# Fitting a minibinder to phospholipase D

The surface covered on this target, phospholipase D from a Chlamydiia bacterium, mixes aromatic side chains, lysines and small polar groups on helices and loops. A 66-residue minibinder lies across it.

Target sequence: MKLIALLIISAFLSAAEVQTYMSPSENVEKALVDAIQNEKKGIKVAIYTFTNKRIAKALVDAKNRGVAVEVLVDPFSVKLGGAVSTLLDADVPVYVYIPEGKNCWTSILHHKFCLFEEMKGVWTGSYNFTYKAENSNSENAVLITGDEAGYQKFDNEFNTLKSNRTEVVTKKEKTPTIKGND

Starting binder sequence: SDDDDAENEKNLAVAEEMIREMLAAGVDLSEPLDALEDALGLSPKQQKKFDKMLARVLAEHAAEQQ

Modelled complex:
Amino acid sequence: MKLIALLIISAFLSAAEVQTYMSPSENVEKALVDAIQNEKKGIKVAIYTFTNKRIAKALVDAKNRGVAVEVLVDPFSVKLGGAVSTLLDADVPVYVYIPEGKNCWTSILHHKFCLFEEMKGVWTGSYNFTYKAENSNSENAVLITGDEAGYQKFDNEFNTLKSNRTEVVTKKEKTPTIKGND
Amino acid sequence: SDDDDAENEKNLAVAEEMIREMLAAGVDLSEPLDALEDALGLSPKQQKKFDKMLARVLAEHAAEQQ
């Protein structure tokens, strides 16, 4: 009796769970947005390409709920506007990767992961935060829970990048527009 | 709409500049081009403009390497 109950409890406590998602056949965007909506403590994002406005809005909504949100992006995502501007307008901290070398193309932040602090969740895979990743490209994503060592390794990576290899992205000042084409 | 078209035309100019920078740095374009086209969300008309721009930029770069 007690030995069987102990084995069942031990199995639940030691087992990592992996939820899997494949685009475009599944709604991967919804799965990510749902995970963001369910998080109560903190979200860390490291992403190469971020143009998906629904994911950006979900992160803003999380910040407005009091969730600590931080986002690392590659310079690629800063050069193309939209999602990063949405985050900055909502005072979500955004950090841009500083490539090693002479220019912004010599190395890249190629990660595509999110960390969910309360659930100790790691979201990772090939899925960029873009329309094409959701609707056209064949992509994968996984949400891993119950792997504390794995979570900590990703969290260490995020913190090291933020501290050593990124700089804060500031809001653009509005540039005066000259009327007419004279 | 016309506003989306104007925004996308500015993004095409940004895309050309990014591609020229990558070529000058010797970067493998395969993934960056896919990511760039994904990020732009181009209409079929704009895709033709992008394809013509890309072909021109690649031809110009190849000529510079001779």
């Amino acid at each position: 009796m007690k030995l069987i109950a102990l084995l069942i409890i031990s199995a639940f406590l030691s087992a990592a769970e992996v939820q899997t998602y494949m685009s475009p056949s599944e709604n991967v965007e919804k799965a990510l947005v749902d995970a963001i909506q369910n998080e109560k403590k903190g979200i860390k994002v490291a992403i190469y390409t971020f143009t998906n406005k629904r994911i950006a809005k979900a992160l803003v909504d999380a910040k407005n709920r009091g969730v600590a949100v931080e986002v690392l992006v590659d310079p690629f995502s800063v050069k193309l506007g939209g999602a990063v501007s949405t985050l900055l307008d909502a005072d979500v901290p955004v950090y841009v990767y500083i490539p090693e070398g002479k220019n912004c193309w010599t190395s890249i932040l190629h990660h595509k992961f999110c960390l969910f602090e309360e659930m100790k969740g790691v979201w990772t895979g090939s899925y960029n935060f873009t329309y094409k990743a959701e609707n056209s490209n064949s992509e994968n994503a996984v949400l891993i829970t119950g792997d504390e060592a794995g979570y900590q390794k990703f969290d260490n990576e995020f913190n090291t990048l933020k501290s050593n290899r990124t700089e804060v992205v500031t809001k653009k000042e509005k540039t005066p527009t000259i009327k007419g084409n004279d | 709409s016309d506003d989306d078209d104007a925004e996308n035309e500015k993004n095409l100019a940004v895309a050309e500049e990014m591609i020229r920078e990558m070529l000058a740095a010797g970067v493998d374009l395969s993934e960056p081009l896919d990511a760039l086209e994904d990020a732009l969300g181009l209409s079929p008309k704009q895709q033709k403009k992008f394809d013509k721009m890309l072909a021109r930029v690649l031809a110009e770069h190849a000529a510079e390497q001779q």

At the outset, binder helix 1 rests against target F76, K79 and W105, while helix 2 reaches F76, H110, T130 and K132. All structures and binding outcomes here are computed, with no measured affinity behind them. Each mutant is built on and compared with the incumbent, the best design so far. Replacements always refer to the binder.

## The helices and their connecting loops

What do M18F, P32T and D38V do together?

Prediction: Binding is reduced, and the mutant has no reliable pose. Binder M18 fits against target F76, K79 and W105, D38 hydrogen-bonds to T130 and the K132 backbone, and P32 only grazes the surface. Valine cannot make those side-chain bonds, and phenylalanine is stiffer than methionine, so either could contribute.

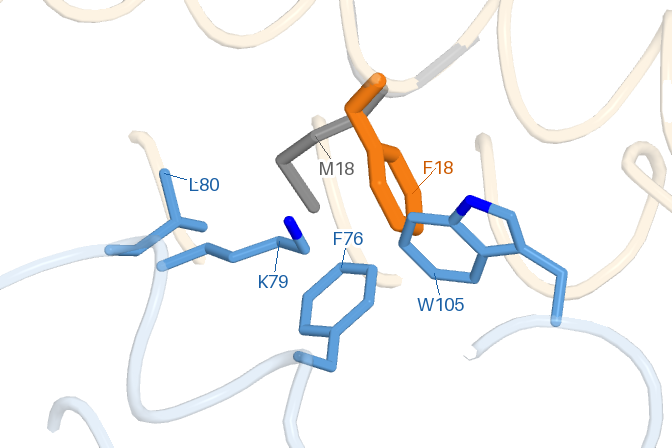
M18F, laid onto the earlier pose, near target F76, K79, L80 and W105, with the old side chain gray, the new one orange and target residues blue. These views use one predicted model apiece and draw its polar contacts as dashes; some don't hold up in repeat predictions, and the text doesn't count them.

How do S43N, in a loop, and L58K, in helix 3, fare?

Prediction: The effect is positive, and this mutant becomes the incumbent. Neither position touches the target steadily, before or after, so direct contacts do not explain it. Elsewhere, binder E7 and N11 reach target G81 and A35 meets Y48, while E21 loses its hydrogen bond to W105.

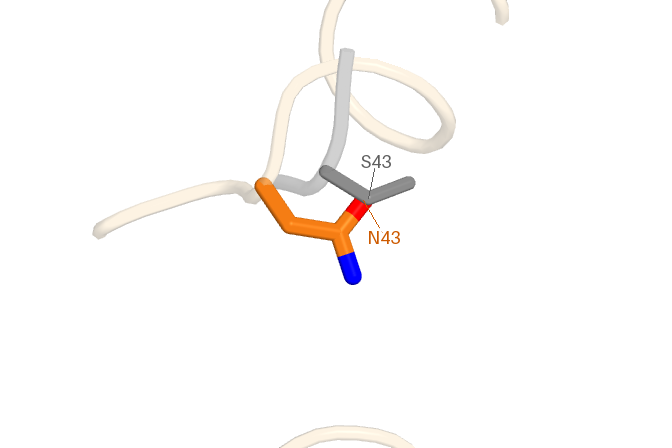
S43N, with no target residue near enough to draw.

What happens with M18W and E31M?

Prediction: The mutant is inferior by the score and cannot be placed with confidence. Tryptophan may be too bulky for M18's place among target F76, K79 and W105. Methionine also removes the charge from E31, which lies lightly against target Y48, I108 and H110.

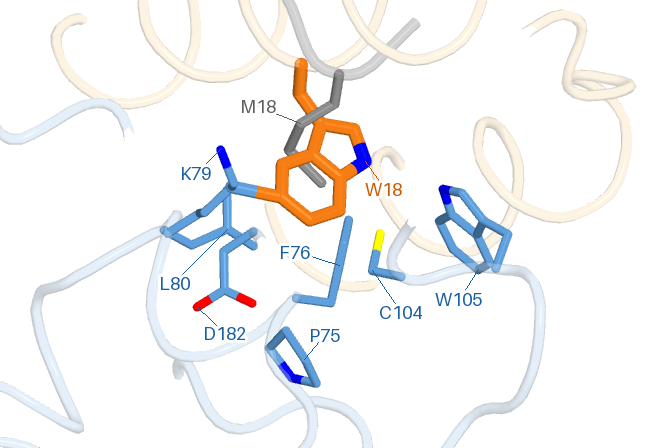
M18W among target residues including F76, K79, L80 and W105.

## Helix 2 and its neighbors

Where does E31Y with A39P lead?

Prediction: Binding is greatly reduced, with no dependable pose. The backbone of binder A39 hydrogen-bonds to target T51, and proline could distort the helix there. Tyrosine's share of the loss cannot be separated.

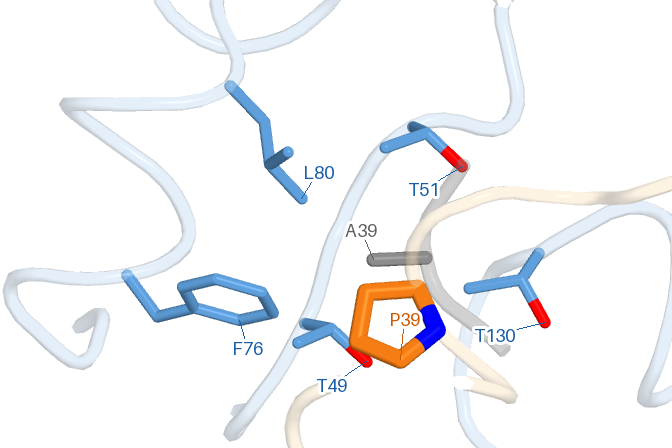
A39P near target T49, T51, F76, L80 and T130.

What about E31I with A35M?

Prediction: The pair is computed to be unfavorable, leaving the pose uncertain. Binder A35 sits against target Y48 and F76, where a longer side chain may not fit, and position 31 again loses its acid.

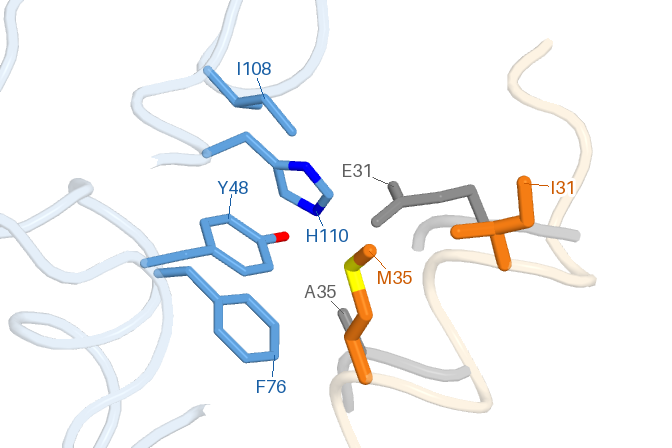
A35M and E31I near target Y48, F76, I108 and H110.

How does the binder respond to E7I, E31F and A35W?

Prediction: Expected affinity falls sharply, and no clear pose emerges. Isoleucine cannot reproduce E7's hydrogen bond to the target G82 backbone. The two new rings may also crowd target Y48, although no replacement is tested alone.

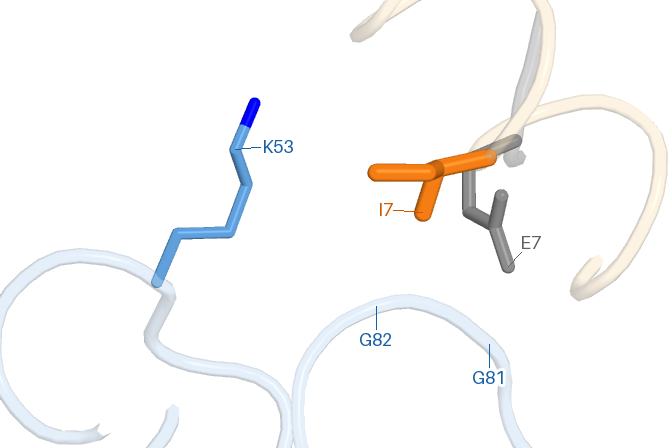
E7I beside target K53, G81 and G82.

What follows from E7V, E21I and D38N?

Prediction: The effect is strongly negative, without a trustworthy pose. Binder E7 contacts target G81 and G82, E21 skims K79 and W105, and D38 hydrogen-bonds to T130. Asparagine might ease repulsion from nearby target E139, but removing all three acids may weaken attraction to this lysine-bearing surface.

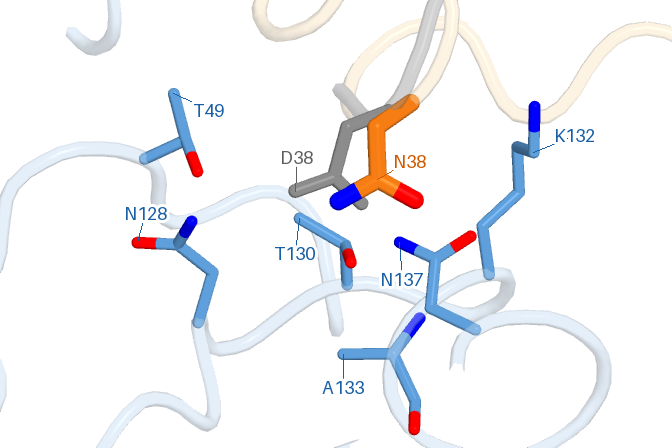
D38N, laid onto the earlier pose, near target residues including N128, T130 and K132.

And A15V, E37D and D38E?

Prediction: Binding is essentially unchanged, so the incumbent stays. Binder D37 turns a faint contact with target K132 into a salt bridge, and V15 just reaches L80. E38 keeps the hydrogen bond to T130 and adds one to N128, but remains near the like-charged E139. Extra contacts need not raise the score.

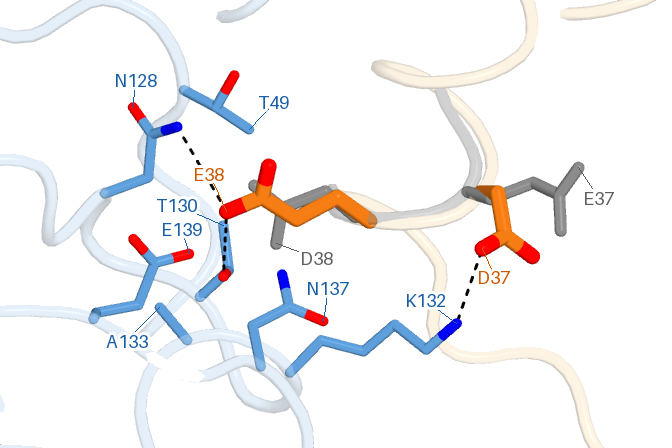
D38E and E37D near target residues including N128, T130, K132 and E139.

What comes of D4E and P32K?

Prediction: The effect is about neutral, and neither is kept. Binder position 32 exchanges a light touch on target F76 for packing against W105 and a hydrogen bond to its backbone. Position 4 loses a salt bridge to target K53, while E7 gains one, perhaps compensating.

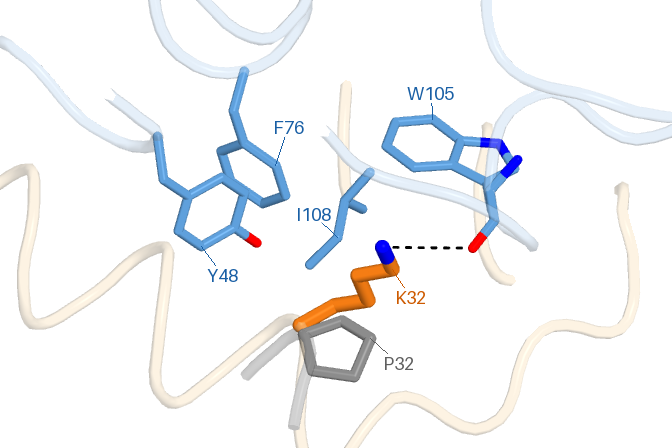
P32K near target Y48, F76, W105 and I108.

How do E21G and E31V compare with the incumbent?

Prediction: They are expected to reduce affinity, and the pose is unresolved. Both glutamates touch the target only lightly, so lost packing explains little. Lost charge could matter, as could glycine's tendency to loosen a helix.

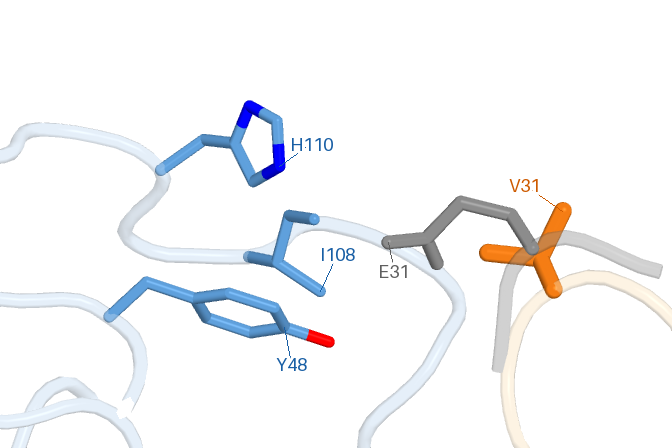
E31V near target Y48, I108 and H110.

## The tryptophan loop, the histidine and the target's tail

What is the effect of N11M, A25G and L40F?

Prediction: Binding is improved, giving a new incumbent in a shifted pose. Binder position 11 gives up target L80 and its hydrogen bond to G81, F40 has no steady contact, and position 25 grazes W105 instead of N103. Binder M18 leaves W105, but M22 gains target F76, and E31 packs against H110 and forms a salt bridge with K112. The benefit plausibly comes from this reseating.

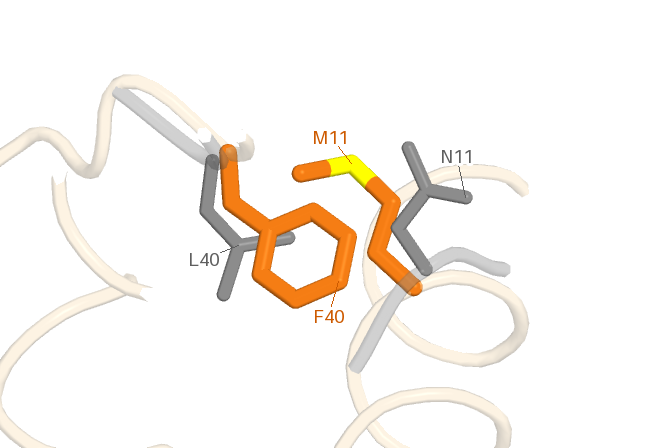
N11M and L40F, with the old binder laid onto the new pose and no target residue near enough to draw.

What do D28Y and E31L bring?

Prediction: This mutant is far inferior by the score, with no convincing pose. Binder D28 only brushes target Y48, but E31 now hydrogen-bonds to H110 and N128 and pairs with K112. Leucine can do neither, making it the likelier cause.

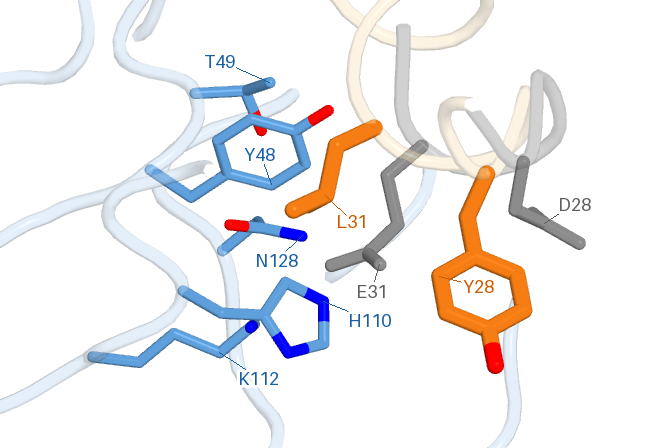
E31L and D28Y, laid onto the earlier pose, near target Y48, T49, H110, K112 and N128.

How does G25N fare alongside F40L, which restores the original leucine?

Prediction: The pair is computed to be favorable and is carried forward. Where glycine scarcely reaches target W105, asparagine packs against it and hydrogen-bonds to N103. Position 40 has no steady contact in either form, and binder L36 loses target F76. The new amide is a plausible, though unisolated, source of the gain.

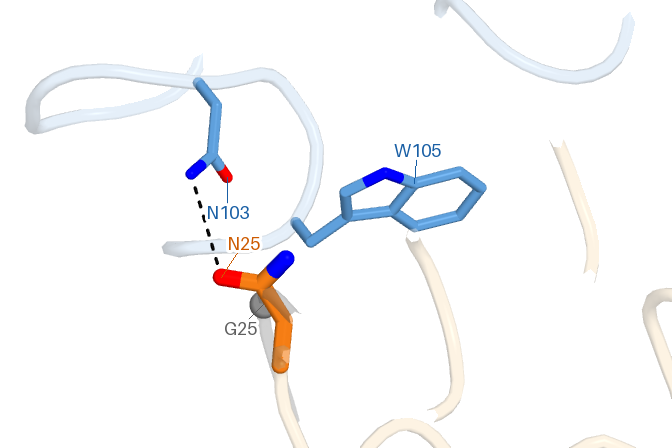
G25N beside target N103 and W105.

What results from M11N, E17K and V27A?

Prediction: They are expected to enhance affinity, and the mutant takes over as incumbent. Unlike methionine, the restored N11 contacts the target's C-terminal tail, packing against I178 and hydrogen-bonding to the K179 backbone. Binder A39 also gains I178. A27 retains valine's contact with target W105, position 17 stays clear of the target, and E21 loses a hydrogen bond to W105. Engaging the tail may explain the improvement.

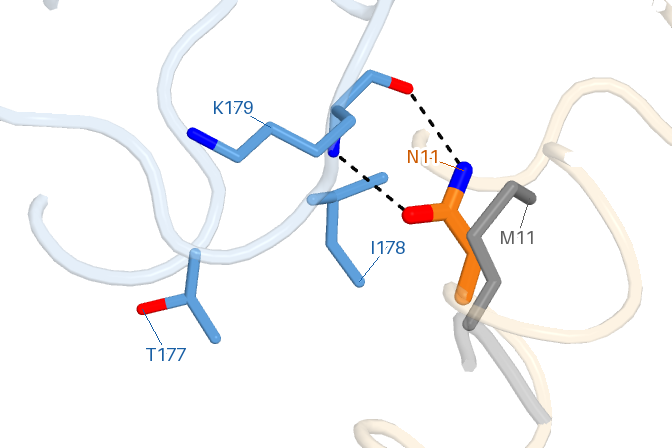
M11N beside target T177, I178 and K179.

What happens with E21K and E31R?

Prediction: The effect is heavily negative, and no pose is reliable. Binder E21 rests against target W105, while E31 bonds to H110, N128 and K112. Arginine would plausibly turn attraction to K112 into repulsion, though E21K may contribute.

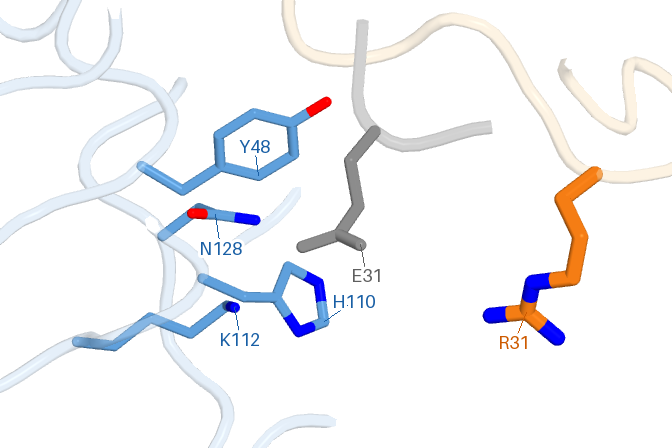
E31R, laid onto the earlier pose, near target Y48, H110, K112 and N128.

## The whole interface

The best design is the incumbent produced by M11N, E17K and V27A. Relative to the start, it carries E17K, A25N, V27A, S43N and L58K. Its predicted binding is greatly improved, and its modelled interface is confident.

Final binder sequence: SDDDDAENEKNLAVAEKMIREMLANGADLSEPLDALEDALGLNPKQQKKFDKMLARVKAEHAAEQQ

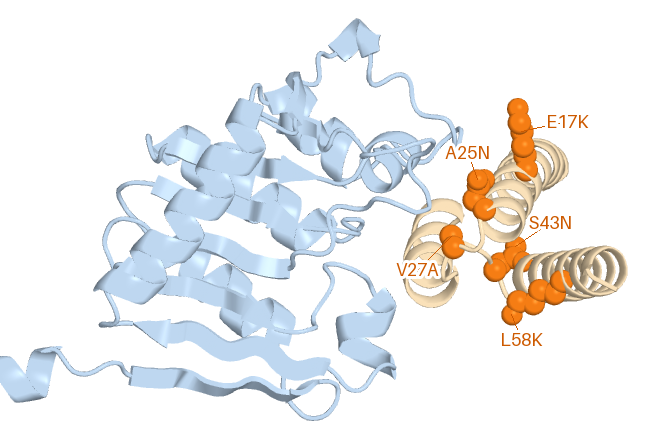
The final complex, with the target pale blue, the binder pale orange and side chains that differ from the start as orange spheres.

The predictions favor acids along binder helix 2: E31 facing target H110, K112 and N128, D34 and E37 pairing with K132, and D38 hydrogen-bonding to T51 and the Y131 backbone. Every mutant lacking E31 scores worse, although each carries other replacements too.

Nonpolar packing comes from binder M18 against target K79 and T177, M22 against F76 and W105, and A27 against W105. Small A35 and A39 fit closely against target F76 and L80, respectively. Asparagines suit the edges, with binder N25 bonding to target N103 and N11 to the K179 backbone.

With the caution that these replacements come in combinations, the predictions favor keeping the acids at 31 and 38 and avoiding aromatic rings at 18, bulk at 35 and proline at 39.